# Reshaping a minibinder against a Curtobacterium DUF1653 protein

The starting design is a 76-residue minibinder that lays one strand alongside a strand of its target, a DUF1653 domain-containing protein from Curtobacterium.

Target sequence: MSDDVTPGRYRHFKGGEYQVVLLAQDVETEDPVVVYQALYGEHGHWVRALADFSAHVSRDGYDGPRFVRLEA

Starting binder: LRGEILAVRIVSANDYDEEDDDMAVAKFRLQLRIGDRRVDRTGNAAVSKKTRDPERSFERAARILAAVFIARYLAQ

In the binder's third strand, N44 and A46 make backbone hydrogen bonds with the target strand carrying H45 and V47. Binder Y16 and V25 rest on target W46, the binder's first helix covers target L22, V33, V35 and V47, and an acidic binder loop meets target H12, R48, R59 and R66.

All structures are computed, and each effect comes from comparing predicted interfaces rather than from measurement. Every trial starts from the best design so far, called the reference.

## Trial 1: D20E/L65V

Problem: What happens when D20E lengthens a binder loop residue and L65V shortens a helix residue?

Solution: The pair is predicted to weaken binding greatly. In the reference, binder D20 hydrogen-bonds to target H12 and forms salt bridges with R48 and R66, while binder L65 lies against target H45 and V47. The variant cannot be placed reliably. Both substitutions preserve chemical character, suggesting that size or shape matters at one or both sites.

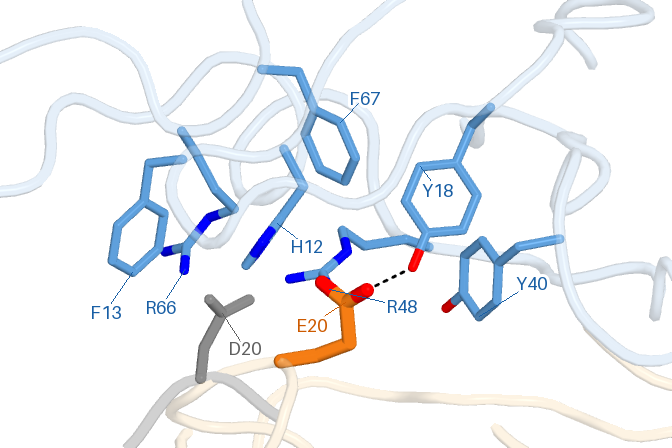
D20E near target H12, R48 and R66, with the old side chain gray, the new one orange and target residues blue. Each close-up shows one of several predicted models, with close polar atoms joined by dashes; the text follows the consensus of the predictions, so the two can differ.

## Trial 2: E19S/N44G

Problem: How does the binder fare with E19S in the loop and N44G in the third strand?

Solution: Predicted binding is about the same. Binder E19 only grazes target K14, whereas S19 makes a backbone hydrogen bond with it. G44 gives up packing against target W46 but still pairs with H45 and V47, as that pairing needs only backbone atoms.

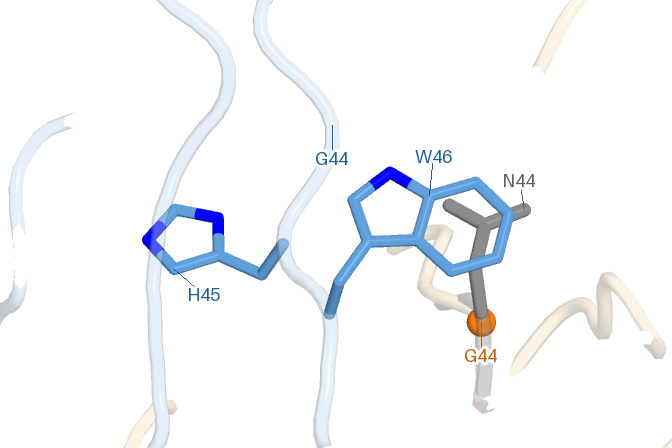
N44G beside target G44, H45 and W46.

## Trial 3: E18D/F69I

Problem: What follows from smaller side chains in the loop and helix, E18D/F69I?

Solution: The predicted effect is negative. Binder E18 originally hydrogen-bonds to target H12, and binder F69 leans on target H45. Shorter reach or the missing aromatic ring could be responsible, but the variant has no dependable pose and neither substitution is isolated.

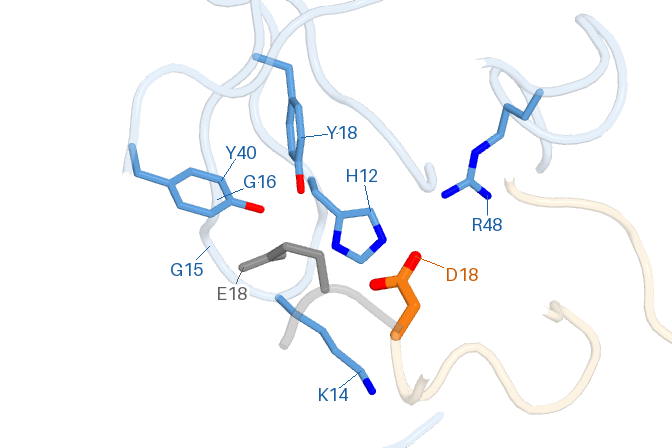
E18D, with the variant laid onto the earlier pose, near target H12, K14 and R48.

## Trial 4: R60K

Problem: Does exchanging one positive helix residue for another, R60K, matter?

Solution: The predicted effect is neutral. Binder R60 has no steady partner in the reference, and K60 only brushes target D26 and D31. Both offer the same charge to this acidic patch.

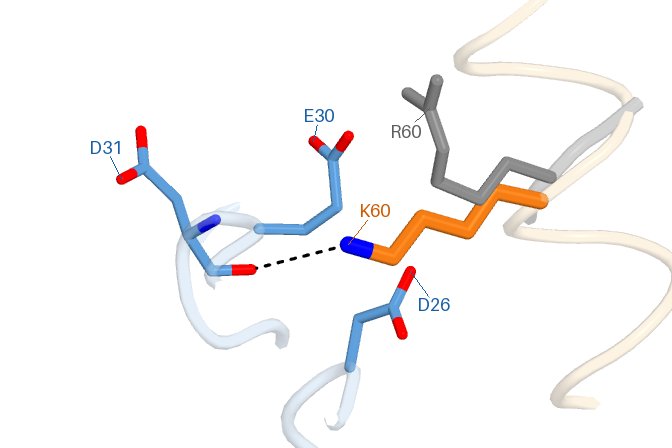
R60K near target D26, E30 and D31.

## Trial 5: M23W

Problem: What does a bulky ring in the second strand, M23W, do?

Solution: It is predicted to weaken binding. Binder W23 rests on target D52, as methionine does. Elsewhere, binder E19 gains contact with target Y18, but binder A46 loses its packing against target R48. The rigid ring may disturb the fit beside the paired strands.

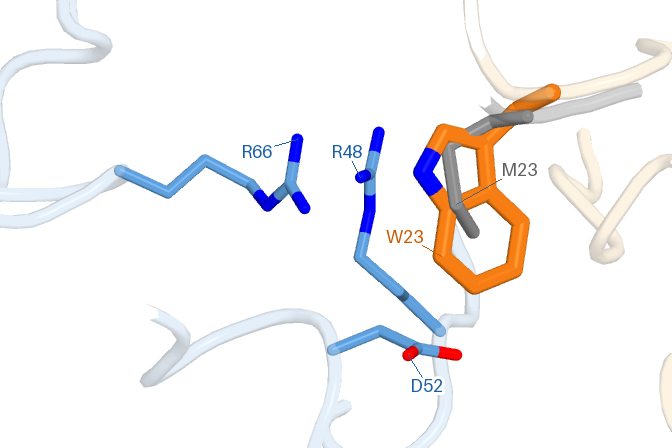
M23W among target R48, D52 and R66.

## Trial 6: D21A/D22L

Problem: What comes of removing two loop charges with D21A/D22L?

Solution: Modelled binding hardly changes. Binder residue 21 skims target R59 in either form. L22 loses the aspartate's salt bridges to target R59 and R66 and finds no lasting replacement, so those bridges appear dispensable here.

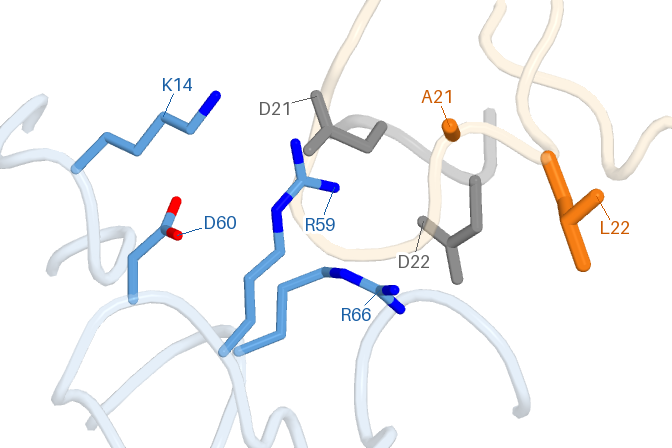
D21A/D22L near target K14, R59, D60 and R66.

## Trial 7: A7S/M23E

Problem: How do polar substitutions in the first two strands, A7S/M23E, perform?

Solution: They leave predicted binding level with the reference. Binder position 7 has no steady contact either way. E23 trades methionine's packing on target D52 for a salt bridge with target R48, but puts its negative charge close to D52. Attraction and repulsion may roughly cancel.

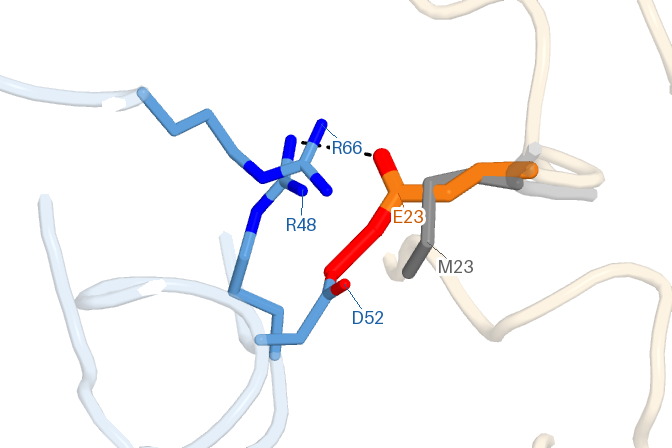
M23E among target R48, D52 and R66.

## Trial 8: N44M

Problem: What is the effect of a hydrophobic substitution in the third strand, N44M?

Solution: No clear change in binding is predicted. Like asparagine, binder M44 pairs through its backbone with target H45 and V47 and lies against W46. An additional hydrogen bond to the H45 backbone disappears, apparently at little cost.

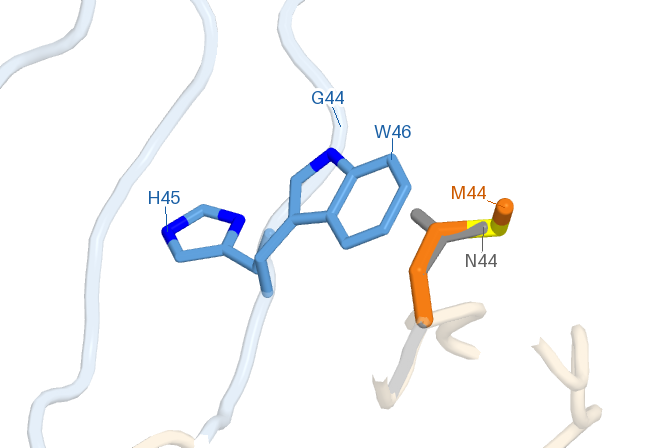
N44M beside target G44, H45 and W46.

## Trial 9: E18Y

Problem: How does the loop respond to an aromatic residue, E18Y?

Solution: Predicted binding holds steady. The hydrogen bond from binder E18 to target H12 is lost, and the tyrosine scarcely reaches target K14. That bond therefore seems unnecessary, and its loss alone is unlikely to explain trial 3.

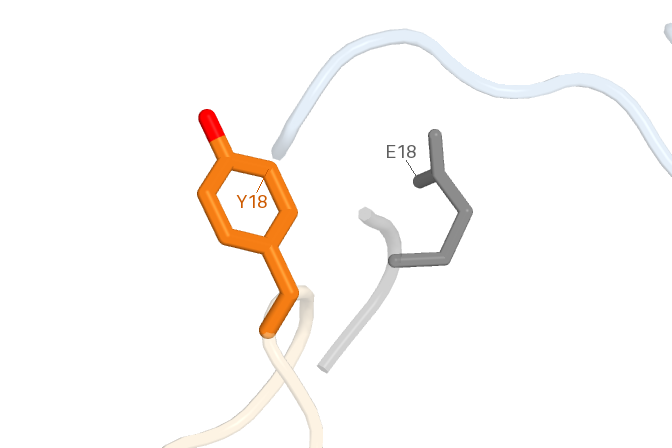
E18Y, with the old binder laid onto the new pose and no target residue close enough to draw.

## Trial 10: E18L/N44V

Problem: What if the loop and third strand both take branched hydrophobic residues, E18L/N44V?

Solution: Together they are predicted to weaken binding. In the reference, binder E18 bonds to target H12 and N44 pairs with the target strand, but the variant's placement is uncertain. Both positions tolerate other substitutions, so the contacts do not explain this result.

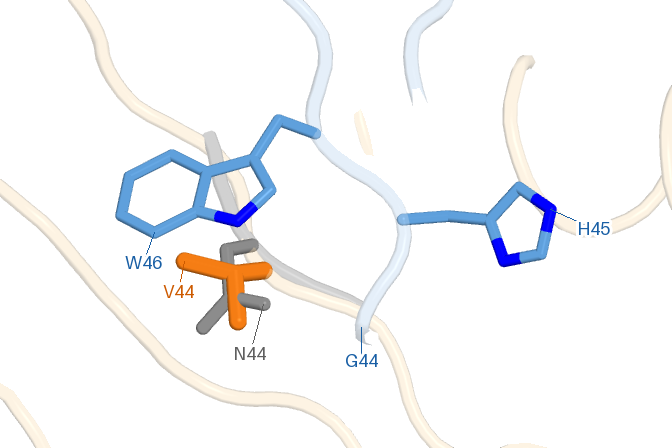
N44V beside target G44, H45 and W46.

## Trial 11: S48P

Problem: What does proline do in the third strand, as S48P?

Solution: The predicted effect is positive. Binder S48 makes only glancing contact with target D52, whereas P48 packs against it, although binder V68 loses contact with target V35. The proline ring plausibly supplies more surface and restrains the local backbone. S48P is carried forward in the new reference.

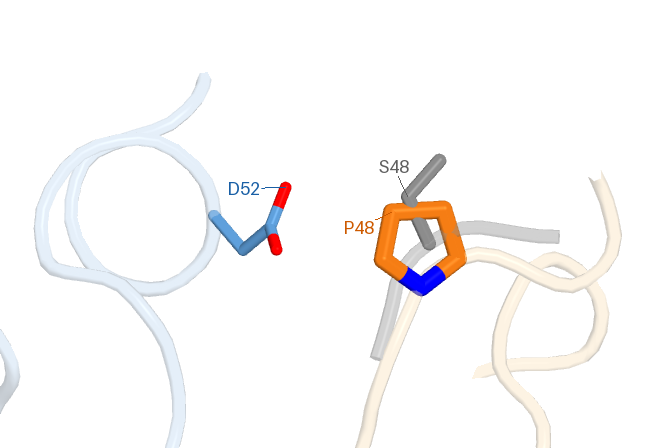
S48P beside target D52.

## Trial 12: D21P/A61L

Problem: How does the new reference fare with D21P in the loop and A61L in the helix?

Solution: This pair is predicted to strengthen binding greatly. Binder A61 touches only target V47, while L61 reaches V33, V47 and R48, and binder L65 gains target V35. P21 keeps the aspartate's packing on target R59 without its salt bridge, and binder D22 switches its bridge from target R66 to R59.

Leucine probably fills hydrophobic space, and proline may stiffen the loop, but their contributions cannot be separated. Both join S48P in the reference.

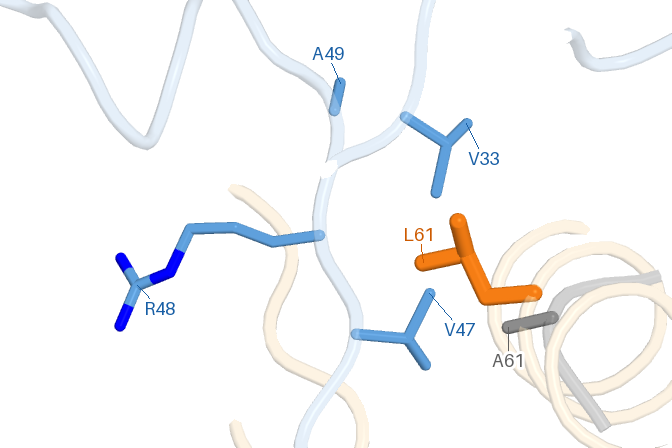
A61L among target V33, V47, R48 and A49.

## Trial 13: E19N/A45Y

Problem: What results from E19N in the loop with A45Y in the third strand?

Solution: The predicted effect is strongly negative. In the reference, binder E19 rests on target K14, and binder A45 just grazes target V47. No trustworthy pose emerges for the variant. Since position 19 loses its charge harmlessly in trial 2, crowding by tyrosine is a plausible cause, though it is not tested alone.

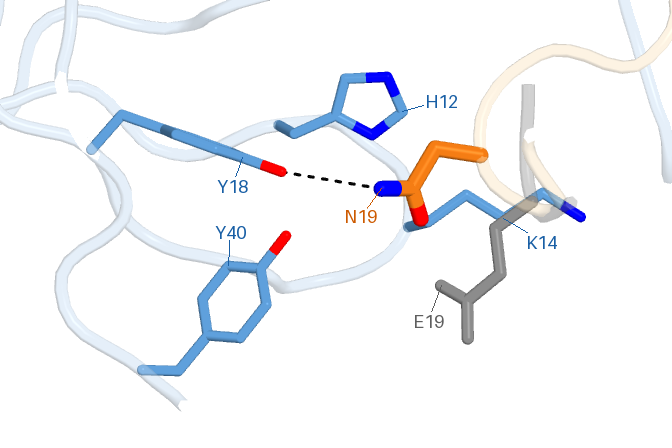
E19N near target H12, K14, Y18 and Y40.

## Trial 14: E59R/A71L

Problem: What do a charge reversal and added bulk in the helix, E59R/A71L, bring?

Solution: Binding is predicted to stay much as it is. Neither binder position engages the target steadily before or after, which probably explains the tolerance.

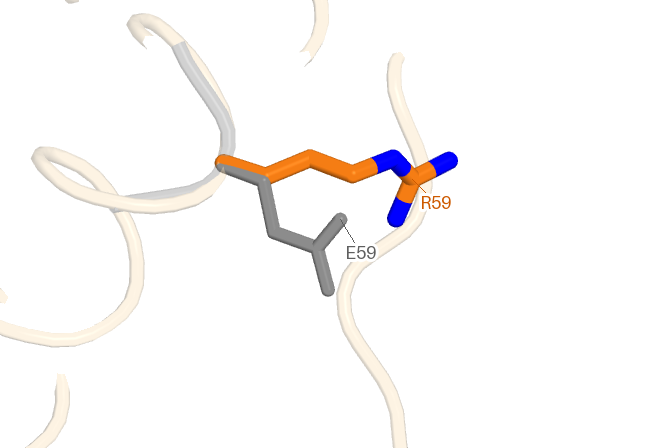
E59R, with no target residue close enough to draw.

## Trial 15: I34V

Problem: Does trimming a second-strand side chain, I34V, make a difference?

Solution: The prediction is essentially unchanged. Neither isoleucine nor valine at binder position 34 has a lasting target contact. Binder E19 loses its packing on target K14 with no evident penalty.

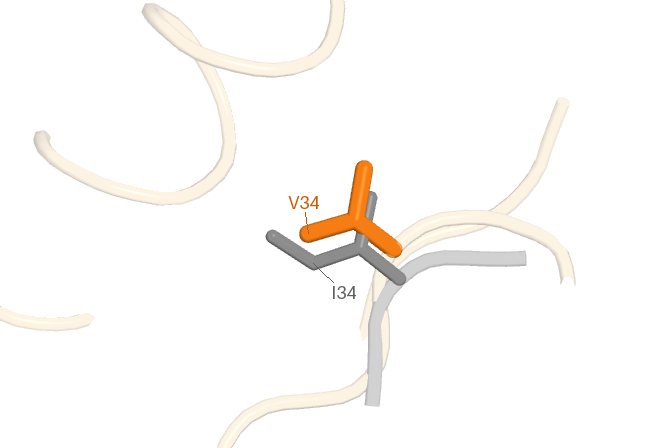
I34V, with no target residue near enough to show.

## Trial 16: K27R

Problem: What about K27R, which keeps a positive charge in the second strand?

Solution: Its predicted effect is negligible. Neither side chain at binder position 27 holds a contact with the target, and the reference stays as it is.

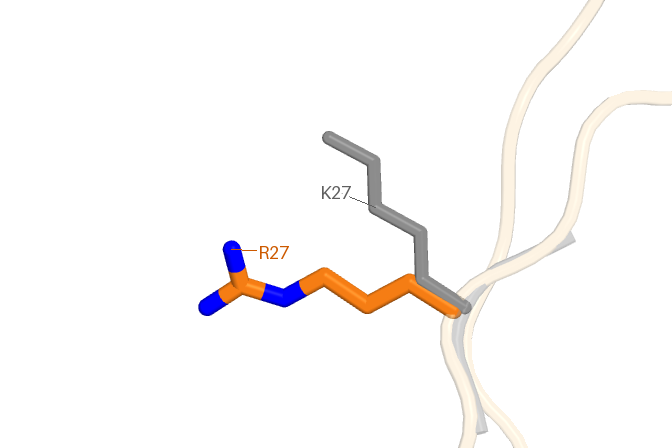
K27R, with no target residue within drawing range.

## The resulting design

The best design overall carries D21P/S48P/A61L. Its interface is modelled with confidence, and it is predicted to bind far more strongly than the start.

Final binder: LRGEILAVRIVSANDYDEEDPDMAVAKFRLQLRIGDRRVDRTGNAAVPKKTRDPERSFERLARILAAVFIARYLAQ

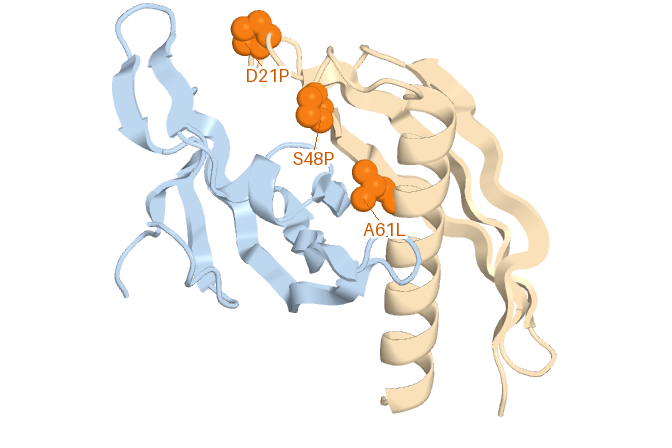
The whole final complex, with the target pale blue, the binder pale orange and side chains that differ from the start as orange spheres.

## What this target wants from a binder

The predictions favor backbone pairing from binder positions 44 and 46 to the target strand at H45 and V47, with binder Y16 and V25 against target W46. Position 44 accepts asparagine, methionine or glycine, and proline at binder position 48 adds packing on target D52.

They also favor a hydrophobic helix face, with binder L61, I64, L65, V68 and F69 covering target L22, V33, V35, H45 and V47. In the loop, the favored design keeps a short acid, D20, against target H12, R48 and R66, and sets P21 against target R59. The charges at binder positions 18 and 22 appear optional.

The predictions argue against tryptophan at binder position 23 and against D20E/L65V, E18D/F69I, E18L/N44V and E19N/A45Y, each judged only as a pair. Substitutions at binder positions without steady target contact, such as 27, 34, 59 and 71, bring no predicted gain.